# Fitting a nanobody to a monooxygenase

The target is a protein from Sphingobacteriaceae, annotated as an antibiotic biosynthesis monooxygenase.

Target sequence: MMIRLVKMEFEEDKVALFSSIFEKVKPMILKMDGCVDVNLHQDIKNSNIFFTISHWENEAALNVYRDSELFIKTWKKVKPLFKNKAEAWSLSS

The binder is a 119-residue nanobody, numbered sequentially along its chain rather than by an antibody scheme.

Starting design: QVQLQESGGGLVQSGGSLRLSCAASRNISRLAKSGWYRQAPGNQRELVASIQKSGIESYVDSVKGRFTISRDIAENTVYLQMNSLNPEDTAVYYCKGVELLNGVITKYWGKGTQVTVSS

Backbone model:
Amino acid sequence: MMIRLVKMEFEEDKVALFSSIFEKVKPMILKMDGCVDVNLHQDIKNSNIFFTISHWENEAALNVYRDSELFIKTWKKVKPLFKNKAEAWSLSS
Amino acid sequence: QVQLQESGGGLVQSGGSLRLSCAASRNISRLAKSGWYRQAPGNQRELVASIQKSGIESYVDSVKGRFTISRDIAENTVYLQMNSLNPEDTAVYYCKGVELLNGVITKYWGKGTQVTVSS
């Protein structure tokens, strides 16, 4: 089992666009085999900083998602919106 | 701990229908995800259908339009309605439950029920 944490910092005028993209994509991610949940969290003090926190049955399931057409197309839309490079961690629980 | 018990399997002719039931020993409304997997001889166990706590359903392409997953929260039971069965659906069907509690994932499996579709 594992937790995937992704930190993203957006240009201020791109925050609403990202939020819209995530809401559309979340149900699709949740359908992936081995995805248990995925949630978006916004920093209280710096509103252009977001974290996704997701739970996966194992690393193999996460890797299938990250190699999927869903992920590749989503990341292509989201990456140009970043102010700074995204950071990610795969954590044991 | 959650115990899962499948029932409803059996022998059926091609074109027929079966309804599988998975009775849970505890409240299924707390499961983050429930699903049905199947394993034919010589193959790996594969996902057939899943249903999330939110109600989002997912199906493998080979069963779309023929199989329906559902839940009865009051009866603590997950169902798989299988219509238009063909011999390639022959397998042992397993119920799976996934619980997420305080950041910890626990997986539960039933013992399986045999489905045999004759031509």

The site spans a target helix (P27, L30, K31), the following loop (M32 to C35), strand residues including V36, D37, H55 and W56, and nearby M1 and E57. All structures and binding effects here are computed, and none is an experimental finding.

Each step makes replacements in the parent, the best design so far, and is compared with it.

## Step 1: I105Q

What happens when a CDR3 isoleucine becomes polar glutamine?

Result: Predicted affinity falls sharply. I105 nestles against target M1, V36, H55 and W56, whereas the variant cannot be placed reliably. This largely nonpolar patch probably needs a hydrophobic partner.

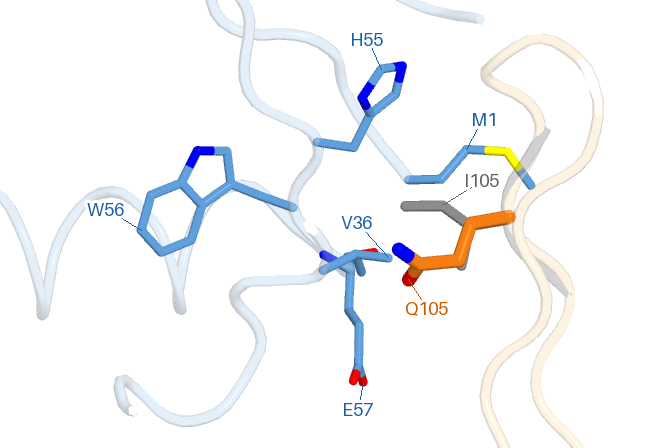
I105Q laid onto the parent's pose by target M1, V36, H55, W56 and E57, with the old side chain gray, the new one orange and target residues blue. Dashes in these pictures mark polar contacts in a single prediction; the description keeps to bonds found in a majority of the models.

## Step 2: L100T

How does the shorter threonine fare in place of a CDR3 leucine?

Result: It comes out far behind in the prediction. L100 rests against target V36 and H55, and with threonine no dependable pose emerges. Leucine's reach and nonpolar shape may both matter.

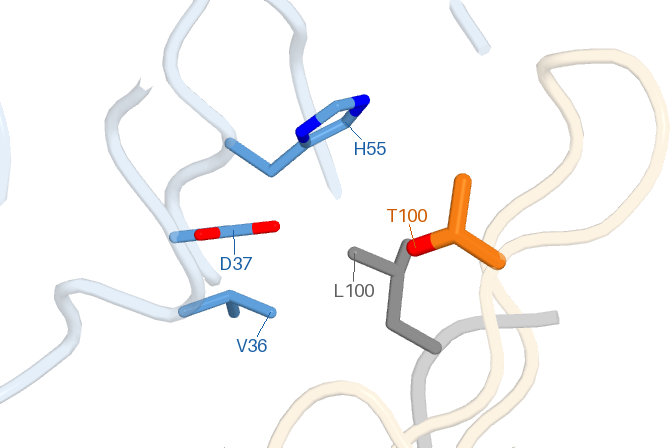
L100T near target V36, D37 and H55.

## Step 3: K107L

What does trading a CDR3 lysine for leucine do?

Result: The variant ranks better and becomes the parent. Lysine lies against target E57 without a salt bridge; leucine keeps that contact and adds target M1, a plausible hydrophobic gain. Binder L100 also reaches target D37, while binder G103 loses its backbone hydrogen bond to target S93.

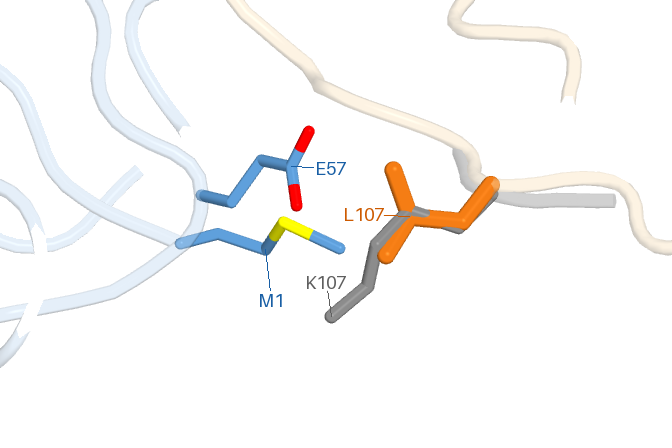
K107L beside target M1 and E57.

## Step 4: L107P

And if that leucine becomes proline?

Result: Predicted affinity falls. Proline loses target M1 and only grazes target E57, suggesting that this position needs reach. A new hydrogen bond from binder S58 to the target K31 backbone does not compensate.

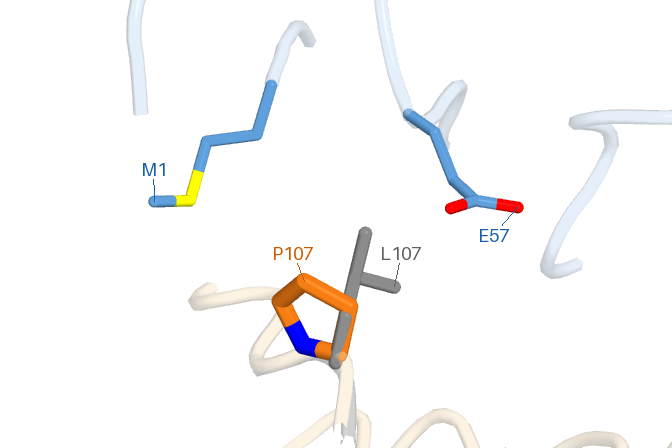
L107P beside target M1 and E57.

## Step 5: V98M and G103N

What follows from enlarging two CDR3 residues together?

Result: The pair ranks far worse. M98 adds target G34 to valine's contact with V36. N103, replacing a glycine that hardly meets the target, touches I3 and hydrogen-bonds to H55 and, through its backbone, S93. Binder L100 loses target D37. These mostly added contacts do not explain the drop, and neither replacement is isolated.

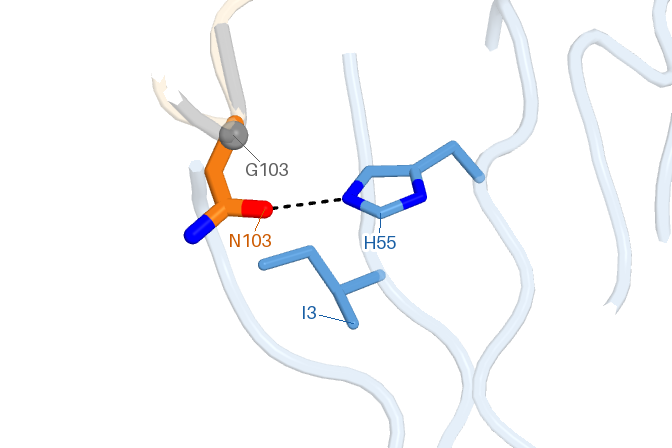
G103N near target I3 and H55.

## Step 6: A32G and G103V

How do a smaller CDR1 residue and a larger CDR3 residue combine?

Result: They come out behind in the prediction. Binder position 32 loses its faint contact with target V36, and V103 merely brushes target I3 and S93. Binder I105 loses target W56, a possible cost that cannot be assigned to either replacement.

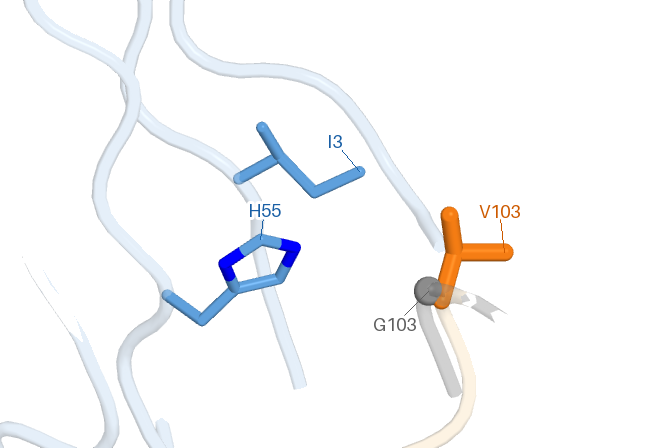
G103V near target I3 and H55.

## Step 7: S58N

What changes when a CDR2 serine becomes asparagine?

Result: Predicted affinity holds level, and the parent stays. N58 keeps serine's contact with target K31 and adds a hydrogen bond to its backbone. Perhaps offsetting this, binder Q52 loses its bond to the target L30 backbone and binder I56 loses K31.

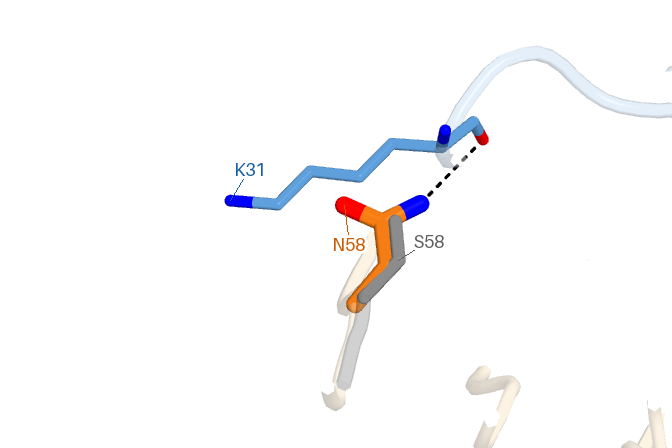
S58N beside target K31.

## Step 8: E57S

What comes of removing the negative charge from the binder's own E57, in CDR2?

Result: The ranking is essentially unchanged, so the parent stays. Both side chains only skim target K31, suggesting that the charge contributes little. Binder Q52 and I56 lose the same contacts as in step 7.

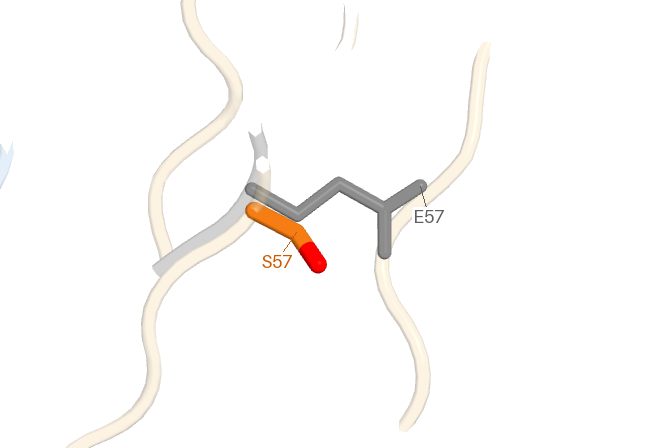
Binder E57S, with no target residue close enough to draw.

## Step 9: K33D

What does reversing a CDR1 charge do?

Result: The variant ranks far worse and has no trustworthy pose. Binder K33 hydrogen-bonds to the backbone of target L30, M32 and C35. Its amine suits backbone carbonyl oxygens, to which a short, negative aspartate cannot donate.

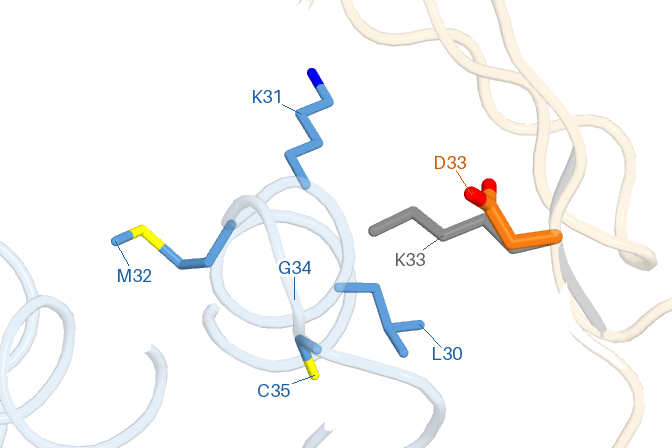
K33D laid onto the parent's pose by target L30, K31, M32, G34 and C35.

## Step 10: L100R

How does arginine fare at binder position 100?

Result: Predicted affinity drops steeply, and the binder's placement becomes uncertain. Leucine touches target V36, D37 and H55. Although D37 offers an opposite charge, arginine, like threonine, probably lacks the nonpolar fit.

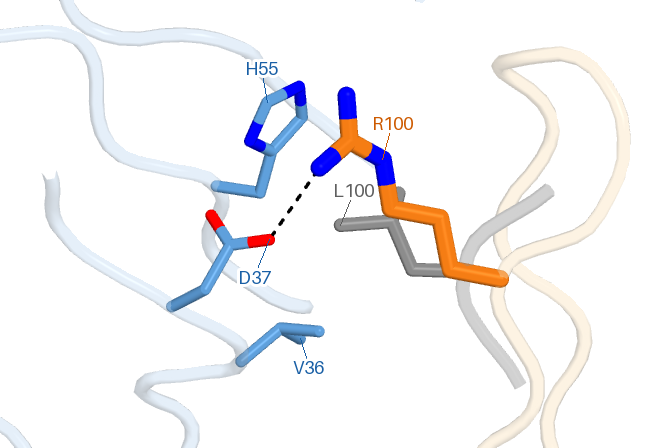
L100R near target V36, D37 and H55.

## Step 11: K33Y

What about tyrosine at binder position 33?

Result: It comes out far behind in the prediction, with no convincing pose. A single hydroxyl on a rigid ring is unlikely to reproduce lysine's three hydrogen bonds to the target backbone.

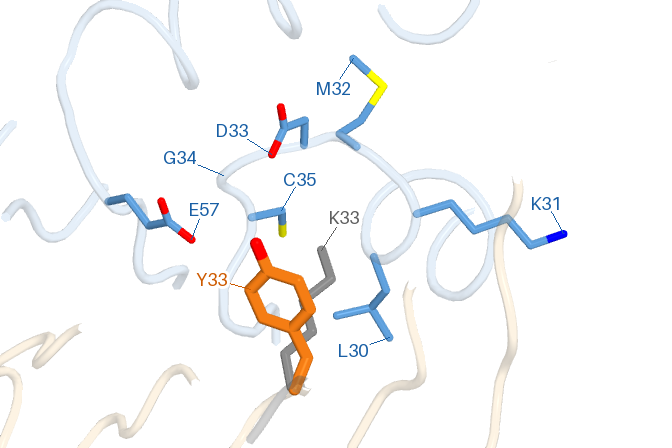
K33Y laid onto the parent's pose by target L30 to C35 and E57.

## Step 12: A32L and L100Y

What happens with more bulk in both CDR1 and CDR3?

Result: The design ranks far worse and cannot be positioned reliably. In the parent, A32 grazes target V36 and L100 covers V36, D37 and H55. Crowding is plausible, but either replacement could be responsible.

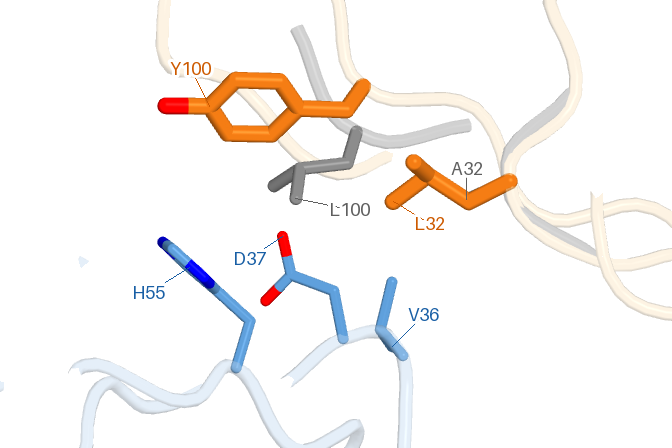
A32L and L100Y laid onto the parent's pose by target V36, D37 and H55.

## Step 13: K96R

How does swapping one positive residue for another play out at the base of CDR3?

Result: Predicted affinity falls sharply. The salt bridge to target E57 survives and binder I56 gains target L30. However, binder K33 and Y37 lose hydrogen bonds to target L30 and D33 respectively, and binder I105 loses target W56. The larger arginine may shift the whole interface.

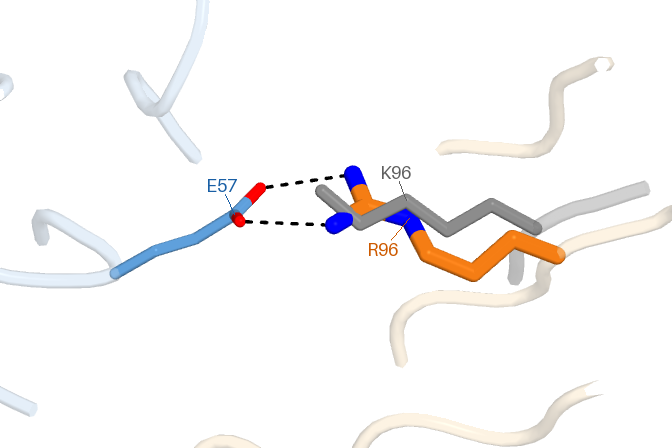
K96R beside target E57.

## Step 14: Q52H

What does histidine do in place of a CDR2 glutamine?

Result: It comes out far ahead in the prediction and becomes the parent. H52 still leans on target L30, but trades the hydrogen bond to that residue's backbone for bonds to the target V36 backbone and D37. Binder K53 gains a salt bridge to D37, which binder L100 stops touching. Binder S58 and G103 gain hydrogen bonds to target K31 and S93. The ring, able to donate and accept, plausibly organizes this network.

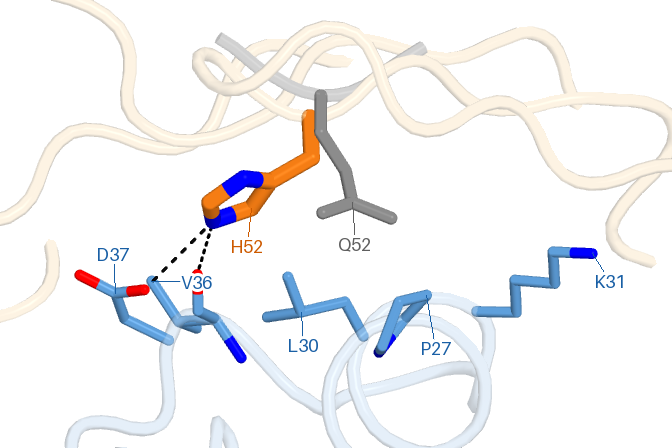
Q52H among target P27, L30, K31, V36 and D37.

## Step 15: G103N

How does asparagine at 103 fare alone in this parent?

Result: Predicted affinity barely moves, and the parent stays. Asparagine trades glycine's bond to target S93 for contact with I3 and a hydrogen bond to H55, while binder H52 and K53 lose their links to target D37. This casts suspicion on V98M in step 5, though the parent differed.

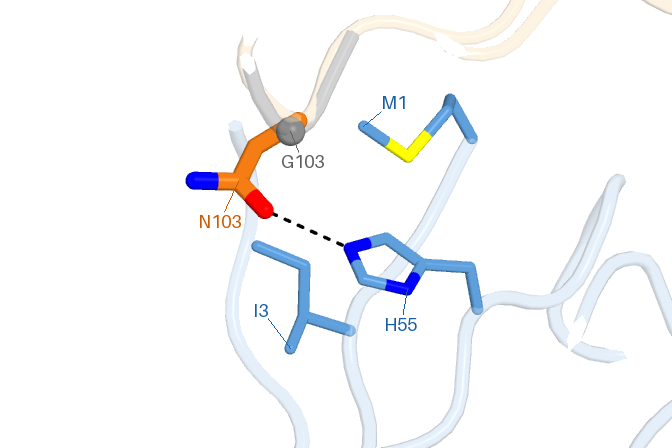
G103N near target M1, I3 and H55.

## Step 16: V98W

What happens when a CDR3 valine becomes tryptophan?

Result: The variant ranks worse. W98 keeps target V36, and also touches and hydrogen-bonds to target E57. Binder Y37 no longer lies against target D33, and binder G103 loses its bond to S93, so the bulk may displace other contacts.

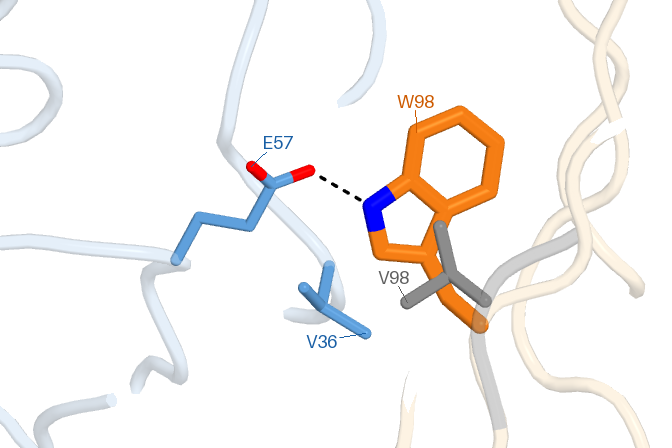
V98W beside target V36 and E57.

## Step 17: S58A and V98A

What do alanines in CDR2 and CDR3 do together?

Result: Predicted affinity rises, making this the parent. A58 still touches target K31, without serine's hydrogen bond, and A98 still touches target V36. Binder L100 loses V36 and binder G103 its bond to S93. The contacts do not explain the gain. Relief of crowding at 98 would fit the methionine and tryptophan results, but neither alanine is tested alone.

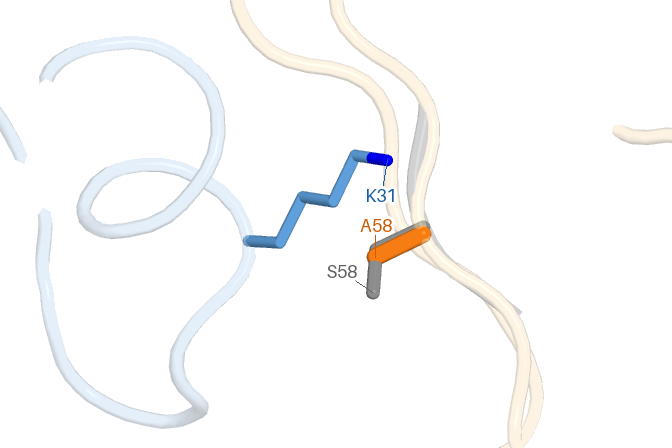
S58A beside target K31.

## Step 18: A32E and E57N

What follows from adding an acid to CDR1 and removing one from CDR2?

Result: The pair comes out behind in the prediction. Where alanine grazes target V36, E32 presses against V36 and the like-charged D37, and binder K53 loses its salt bridge to D37. Binder position 57 still only skims target K31. Repulsion is a likely cause, though A32E is not isolated.

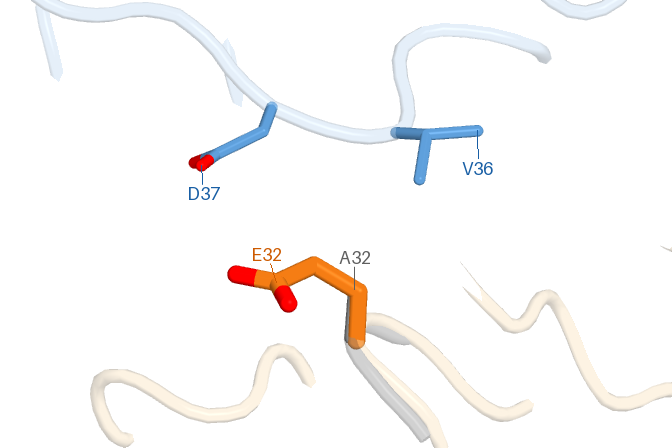
A32E beside target V36 and D37.

## The resulting design

The best design, from step 17, carries Q52H, S58A, V98A and K107L. It ranks far better than the start, and its interface is predicted with confidence.

Final design: QVQLQESGGGLVQSGGSLRLSCAASRNISRLAKSGWYRQAPGNQRELVASIHKSGIEAYVDSVKGRFTISRDIAENTVYLQMNSLNPEDTAVYYCKGAELLNGVITLYWGKGTQVTVSS

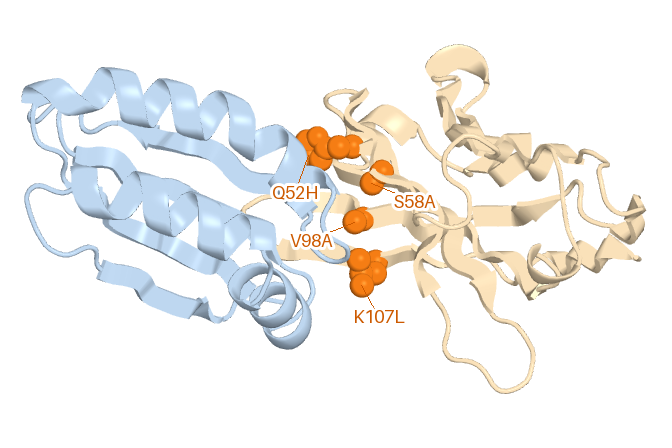
The final complex, with the target pale blue, the binder pale orange and side chains that differ from the start as orange spheres.

## What this target wants

The predictions favor lysine at binder 33 for the backbone of target L30, M32 and C35, and lysine at 96 for target E57. They favor histidine at 52, bonding to target V36 and D37, with binder K53 supplying a salt bridge to D37.

In CDR3 they favor aliphatic side chains: L100 against target H55, I105 against target M1, V36, H55 and W56, and L107 reaching target M1. Alanines at 58 and 98 are favored as a pair. Binder Y37 and L47, against target D33, and I56, against the helix, complete the interface but are never varied.

The predictions discourage replacing either lysine at 33 or 96, polar residues at 100 or 105, proline at 107, bulk at 98 and, tentatively, an acid near target D37. Added contacts alone are a poor guide, because they often come at the expense of others across the site.